# Binder edits against an Rrf2 family transcriptional regulator

Target, an Rrf2 family transcriptional regulator from Caldithrix abyssi: MLFSLKKEYDHAIRICGFLAGHYDQPEPIPVRRLAAGLLVSRPFATKIVYQLRVGGIISSEQGKYGGVRLKRPPETITLYDVLEAMGMGRMISECVLEEDFCPLPAPCKIHGFFMEQEARLVKVFQSRKIADFAFTEEDFEEKYRQHHHD

Starting minibinder: NRRRRLTEEAAEIDDRLVDAFNNDEDDDTILQIIIEFMAVSEDDDDDYFDEIDRLFFFVMFKLDNDIDDEDEIRSALRRIIDIMREIIDSN

Predicted starting complex, target first:
Amino acid sequence: MLFSLKKEYDHAIRICGFLAGHYDQPEPIPVRRLAAGLLVSRPFATKIVYQLRVGGIISSEQGKYGGVRLKRPPETITLYDVLEAMGMGRMISECVLEEDFCPLPAPCKIHGFFMEQEARLVKVFQSRKIADFAFTEEDFEEKYRQHHHD
Amino acid sequence: NRRRRLTEEAAEIDDRLVDAFNNDEDDDTILQIIIEFMAVSEDDDDDYFDEIDRLFFFVMFKLDNDIDDEDEIRSALRRIIDIMREIIDSN
Repeated sequence: MLFSLKKEYDHAIRICGFLAGHYDQPEPIPVRRLAAGLLVSRPFATKIVYQLRVGGIISSEQGKYGGVRLKRPPETITLYDVLEAMGMGRMISECVLEEDFCPLPAPCKIHGFFMEQEARLVKVFQSRKIADFAFTEEDFEEKYRQHHHD
Repeated sequence: NRRRRLTEEAAEIDDRLVDAFNNDEDDDTILQIIIEFMAVSEDDDDDYFDEIDRLFFFVMFKLDNDIDDEDEIRSALRRIIDIMREIIDSN
């Protein structure tokens, strides 16, 4: 594999998909429920939720057990919006990340190529909405029961 | 070995948290240190982490809505610190 998303970015998308599956329900989702639904530790889920809150994707809500919700409808949130909120930089090369990264004399055709591919990847992630990936525990529970029962 | 190493990391993070709290550092800075503690705490007394999560998100709710309840926020953060001390002492 040429590259892969960081674990935090991958799970940020999955957390948003889970929250999208619950968006129409009246109660906010506690982090322990996110962690259970995604089979991750509570501290990891809390970290991602905190970062998504700072990035403006989710908000904390008052409720019996507290919890979080998407701050706006999932059909208005792109995959790129989530990754940007998590602080994702450039996807392909460090020379795209820094103005003065490359020590070579200009012009750099490789830099131009990486810029073009970066723009294509950004467009791809902007083309999909979190609503497209909405899910709940019920989507996994049938498979989980089959694998869990020995 | 592993339990001892994780307990030492947790104690170090707790010291940083207490210093940040006593020096009136930014609330978001304090919340980030709490996240670090939770990440290195191996388990999982669910009761302790349930209370930390409740207080953590209580503080986040106040900050998100610009609710000027400084005393309530600091009380919640102090309670989290006390729970973290209990976790460390129980290990």

Nothing here is measured; every structure and outcome is a computed prediction.

## Mutant 1: F49I/D50P

Problem: In the starting binder, our first template, Phe49 grazes target Arg42 and Asp50 forms a salt bridge with it. Is F49I/D50P predicted to be a poorer binder?

Solution: Yes, a poorer one, so the template stays. Ile49 only brushes target Pro43, and Pro50 makes no lasting contact. Losing the bridge and putting proline in helix 3 could both hurt, though neither edit is isolated.

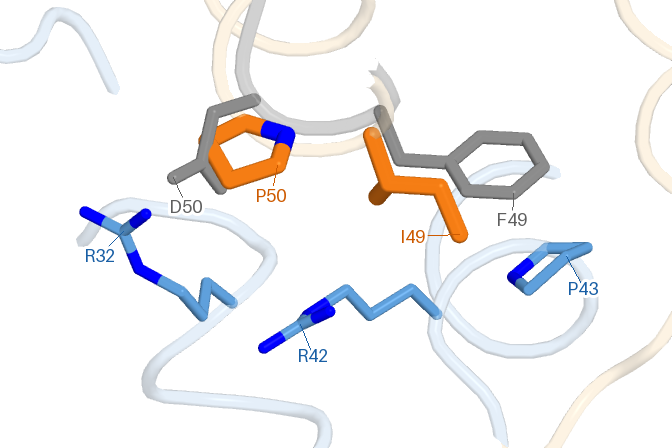
F49I/D50P near target Arg32, Arg42 and Pro43, with old side chains gray, new ones orange and target residues blue. Throughout, dashed lines are the polar contacts of just the one model drawn; the text follows the consensus of the predictions, so the two can differ.

## Mutant 2: D28E

Problem: Binder Asp28, in helix 2, hydrogen-bonds to target Tyr50 and forms a salt bridge with target Arg53. Could D28E weaken the modelled interaction?

Solution: Unlikely; it is predicted to strengthen it, and D28E enters the template. Glu28 makes the same contacts, so they do not explain the gain. Its longer side chain may reach them more comfortably.

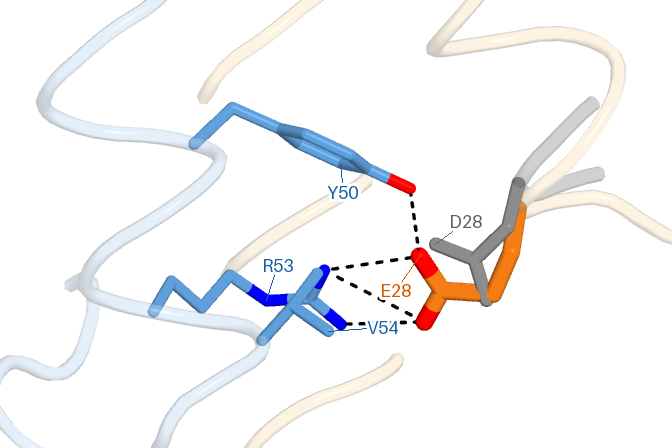
D28E with target Tyr50, Arg53 and Val54.

## Mutant 3: F49Y

Problem: In this template, binder Phe49 has no consistent target contact. Does F49Y improve predicted binding?

Solution: No, it stays about the same, and Phe49 is kept. Tyr49 rests against target Arg42 and Pro43, but this extra contact apparently adds little.

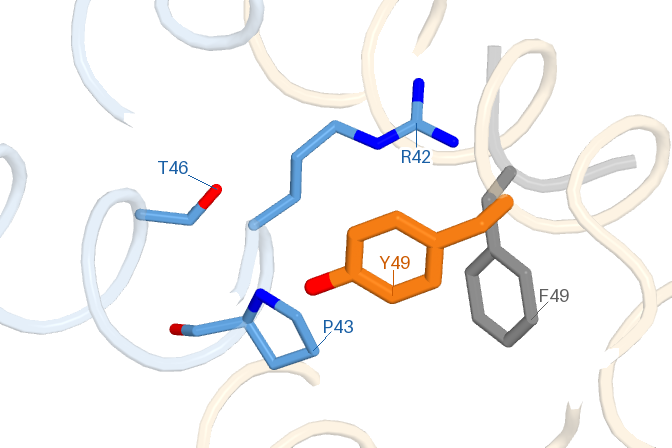
F49Y with target Arg42, Pro43 and Thr46.

## Mutant 4: D64Q

Problem: Binder Asp64, in helix 3, lies against target Arg53, pairs with its charge and hydrogen-bonds to the backbone of target Ser60. Does D64Q make the modelled association less stable?

Solution: Yes, less stable, so Asp64 stays. Gln64 keeps the backbone bond and touches target Ser59, while binder Phe57 gains a backbone hydrogen bond to Ser60. These probably cannot replace the lost salt bridge.

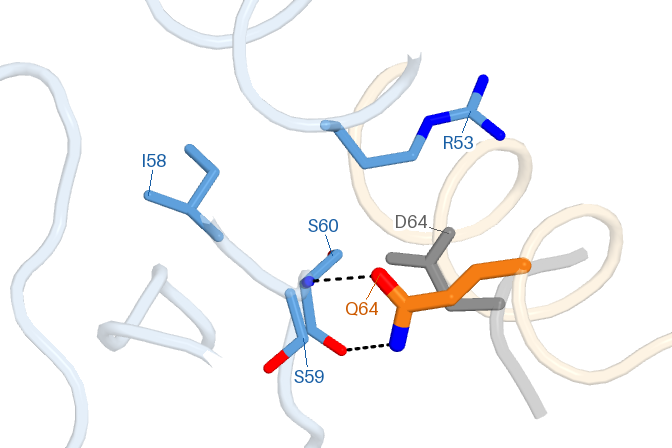
D64Q with target Arg53, Ile58, Ser59 and Ser60.

## Mutant 5: Q32K

Problem: Binder Gln32, in helix 2, leans on target Tyr50. Is Q32K expected to make the binder stickier?

Solution: No, about equally sticky, and the template is unchanged. Lys32 also lies on Tyr50, though binder Glu28 loses its backbone hydrogen bond there. Lysine's hydrocarbon stem probably substitutes for glutamine's.

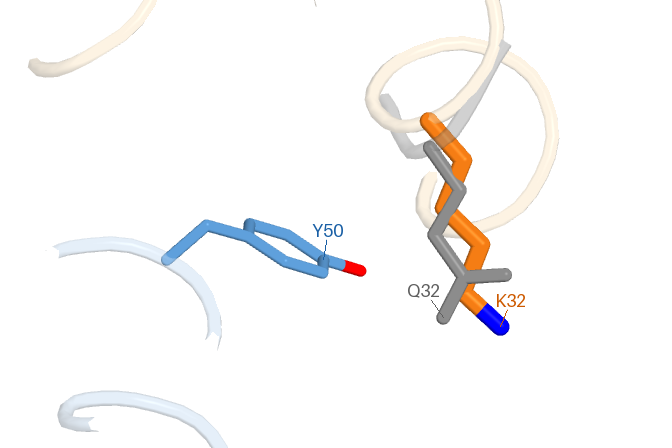
Q32K with target Tyr50.

## Mutant 6: Q32I

Problem: Does Q32I, a branched, nonpolar replacement for the binder glutamine on target Tyr50, weaken predicted binding?

Solution: No, binding looks unaffected, and Gln32 remains. Ile32 keeps the contact, suggesting that it needs no polar tip. Binder Phe57 meanwhile trades contact with target Thr46 for a backbone hydrogen bond to target Ser60.

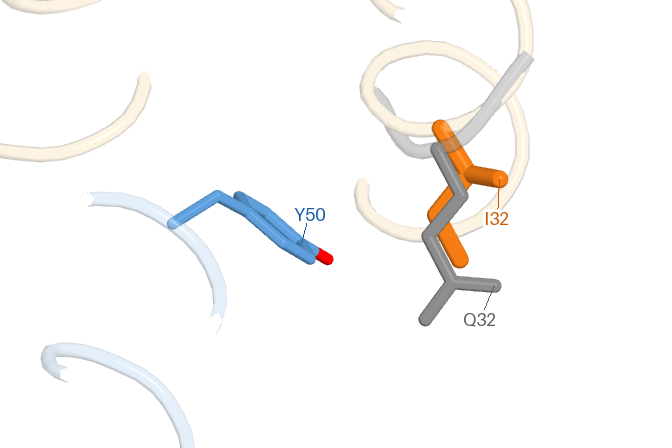
Q32I with target Tyr50.

## Mutant 7: F57Y

Problem: Binder Phe57, in helix 3, nestles against target Val31, Thr46, Val49 and Val68. Is F57Y predicted to be a poorer binder?

Solution: No, an equivalent one, so Phe57 stays. Tyr57 loses Val68 but keeps the other partners. The ring likely does the work on this mostly nonpolar patch.

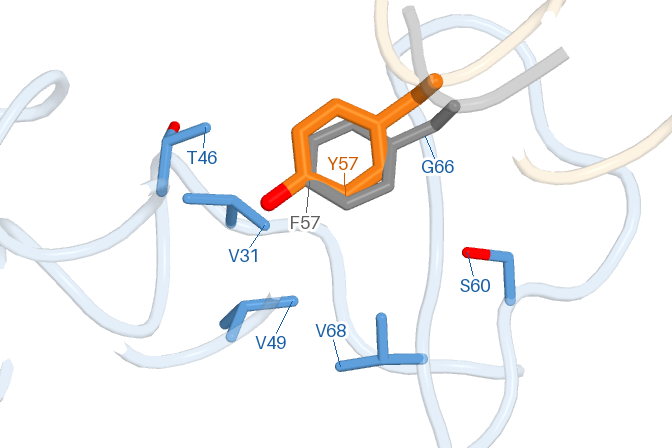
F57Y with target Val31, Thr46, Val49, Ser60, Gly66 and Val68.

## Mutant 8: F61Y

Problem: Binder Phe61, in helix 3, covers target Ser60, Glu61 and Gln62, where a strand runs into a loop. Could F61Y weaken the modelled interaction?

Solution: Unlikely; it should stay similar, and the edit is not kept. Tyr61 retains these contacts and hydrogen-bonds to Gln62, perhaps gaining little because water offers comparable bonds.

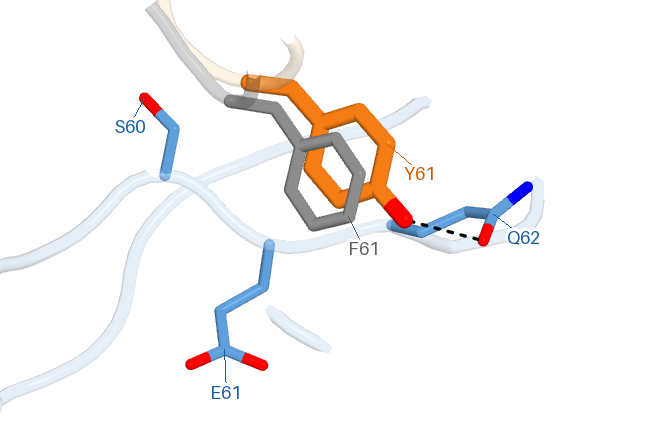
F61Y with target Ser60, Glu61 and Gln62.

## Mutant 9: D19E/D53E

Problem: Binder Asp19, in helix 1, has no regular target partner, while Asp53, in helix 3, just reaches target Arg42 and Thr46. Does D19E/D53E improve predicted binding?

Solution: Yes, it goes up, and both edits join the template. Glu19 remains unengaged, but Glu53 lies against Arg42 and forms a salt bridge. That extra reach is the likelier cause, although the edits are not separated.

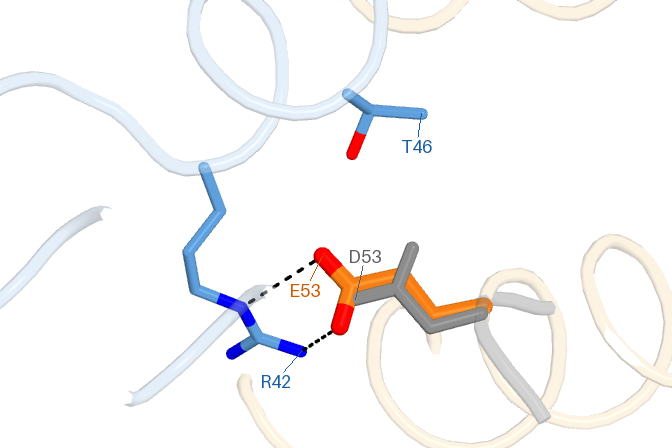
D53E with target Arg42 and Thr46.

## Mutant 10: F61W

Problem: F61W enlarges the binder ring that lies over target Ser60, Glu61 and Gln62. Does the modelled association become less stable?

Solution: No, stability is about the same, and Phe61 stays. Trp61 touches the same residues, so more aromatic surface seems to offer nothing on this polar stretch.

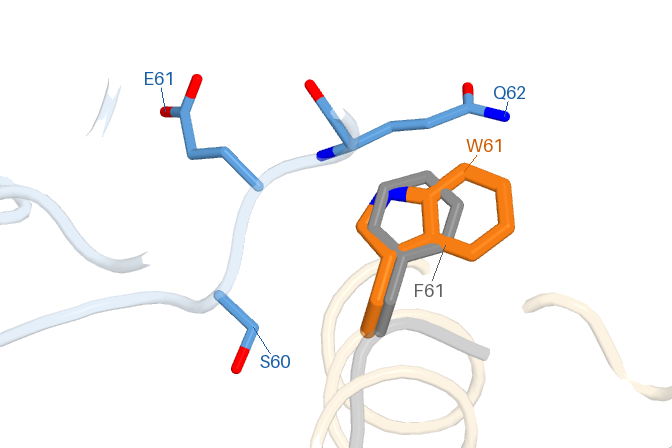
F61W with target Ser60, Glu61 and Gln62.

## Mutant 11: E53K

Problem: Binder Glu53 rests on target Arg42 and pairs with its charge. Is E53K expected to make the binder stickier?

Solution: No, far less sticky, so Glu53 is retained. Lys53 puts a positive charge beside Arg42, and binder Met38 loses contact with target Thr46. Repulsion in place of attraction probably explains the large drop.

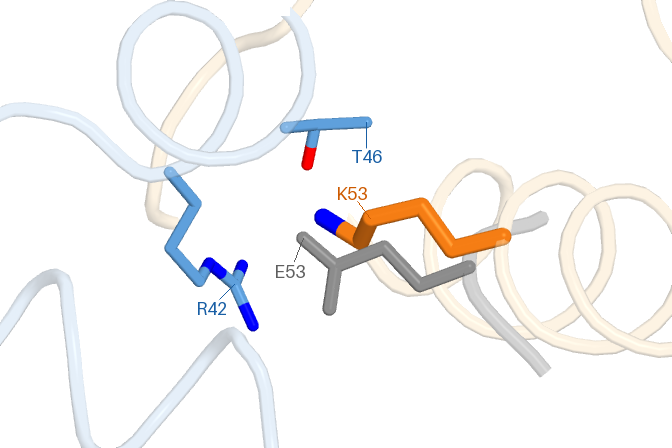
E53K with target Arg42 and Thr46.

## Mutant 12: F61Y

Problem: The template now carries D19E/D53E, with Phe61 still against target Ser60, Glu61 and Gln62. Does F61Y weaken predicted binding in this background?

Solution: No, binding looks unaffected, and the template stands. Tyr61 again adds a hydrogen bond to Gln62, apparently worth little here too.

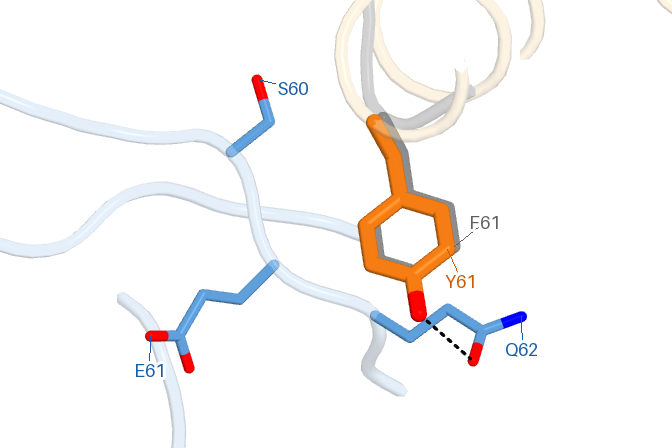
F61Y with target Ser60, Glu61 and Gln62.

## Mutant 13: Q32R/L63F

Problem: Binder Gln32 contacts target Tyr50, and binder Leu63, in helix 3, skims target Arg53. Is Q32R/L63F predicted to be a poorer binder?

Solution: Yes, far poorer, and both edits are dropped. The new residues keep the old contacts, while binder Met60 loses touch with target Ser60, which hardly explains so large a fall. Since lysine is tolerated at binder position 32, positive charge alone is an unlikely cause. The bulk of either new side chain might be responsible.

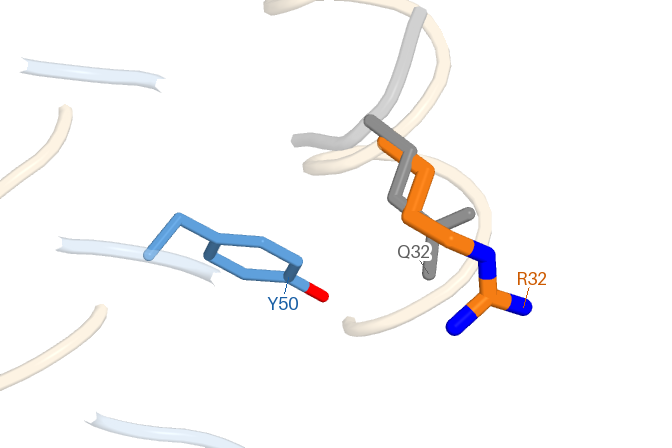
Q32R with target Tyr50.

## Mutant 14: F61A

Problem: F61A reduces the binder ring on target Ser60, Glu61 and Gln62 to a methyl group. Could it weaken the modelled interaction?

Solution: Unlikely; it is predicted to strengthen it, and F61A enters the template. Ala61 still touches all three, and binder Asn65 gains a hydrogen bond to the Ser60 backbone. Binder Glu53 shifts its packing from target Arg42 to Val31. With all three aromatics performing alike, removing the ring may let the helix settle closer.

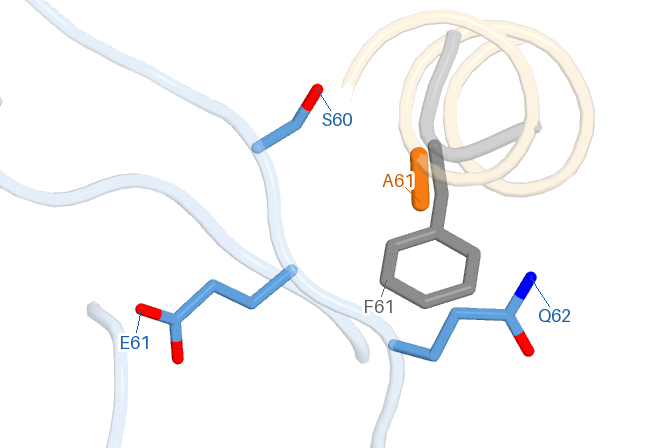
F61A with target Ser60, Glu61 and Gln62.

## Mutant 15: E42G/F49Y/D66S

Problem: Binder loop residues Glu42 and Asp66, like Phe49 in helix 3, make no persistent target contact. Does E42G/F49Y/D66S improve predicted binding?

Solution: Yes, it goes up, and all three edits are kept. Gly42 brushes target Pro43, Tyr49 lies on target Arg42 and Pro43, and Ser66 stays unengaged. Binder Phe57 regains target Val68, while Asp64 loses a hydrogen bond to target Ser60. F49Y alone made little difference earlier, so the loop edits or the combination may matter, but no single edit can be credited.

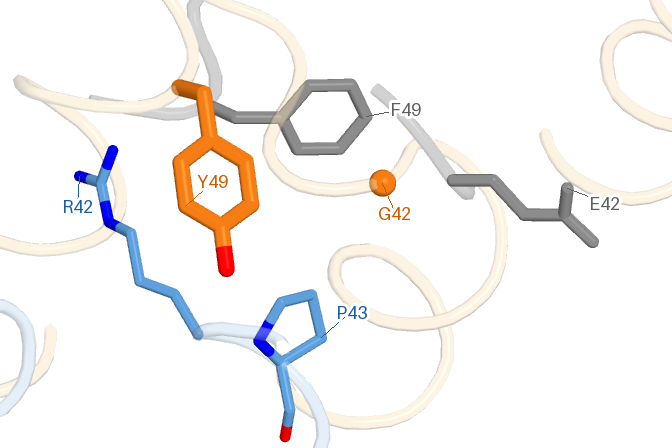
F49Y and E42G with target Arg42 and Pro43.

## What the predictions favor

The best design is mutant 15, which carries D19E/D28E/E42G/F49Y/D53E/F61A/D66S. Its interface is confidently modelled, and it is predicted to bind far better than the starting binder.

Final sequence: NRRRRLTEEAAEIDDRLVEAFNNDEDDETILQIIIEFMAVSGDDDDDYYDEIERLFFFVMAKLDNSIDDEDEIRSALRRIIDIMREIIDSN

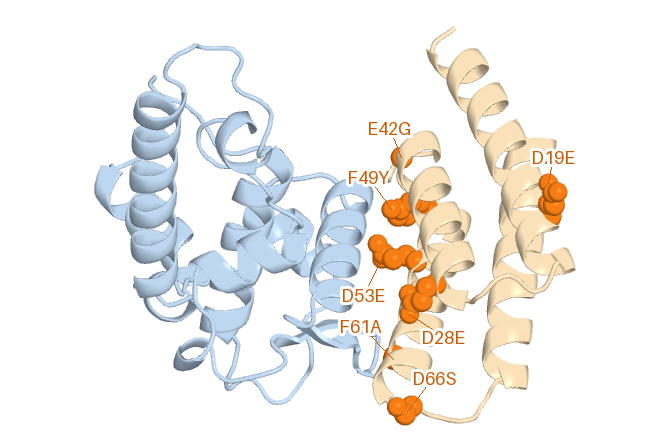
The final complex, with the target pale blue, the binder pale orange and side chains that differ from the start as orange spheres.

The predictions favor acidic side chains facing the target's arginines. Binder Glu28 and Asp64 pair with target Arg53, Glu53 with target Arg42, and Asp50 with target Arg32 and Arg42. Glutamate is preferred to aspartate at binder position 28, and probably at 53.

Nonpolar packing supports these charges. Binder Leu31 and Ile35 lie on target Tyr50, Phe56 on target Thr46 and Met60 on target Arg53, though none is varied here. Either phenylalanine or tyrosine at binder position 57 suits the valine-rich patch. Binder position 32 accepts glutamine, lysine or isoleucine, while position 61 does better with alanine than with a ring.

The edits to avoid, according to the predictions, are a positive charge at binder position 53, neutralizing Asp64, and the combinations F49I/D50P and Q32R/L63F.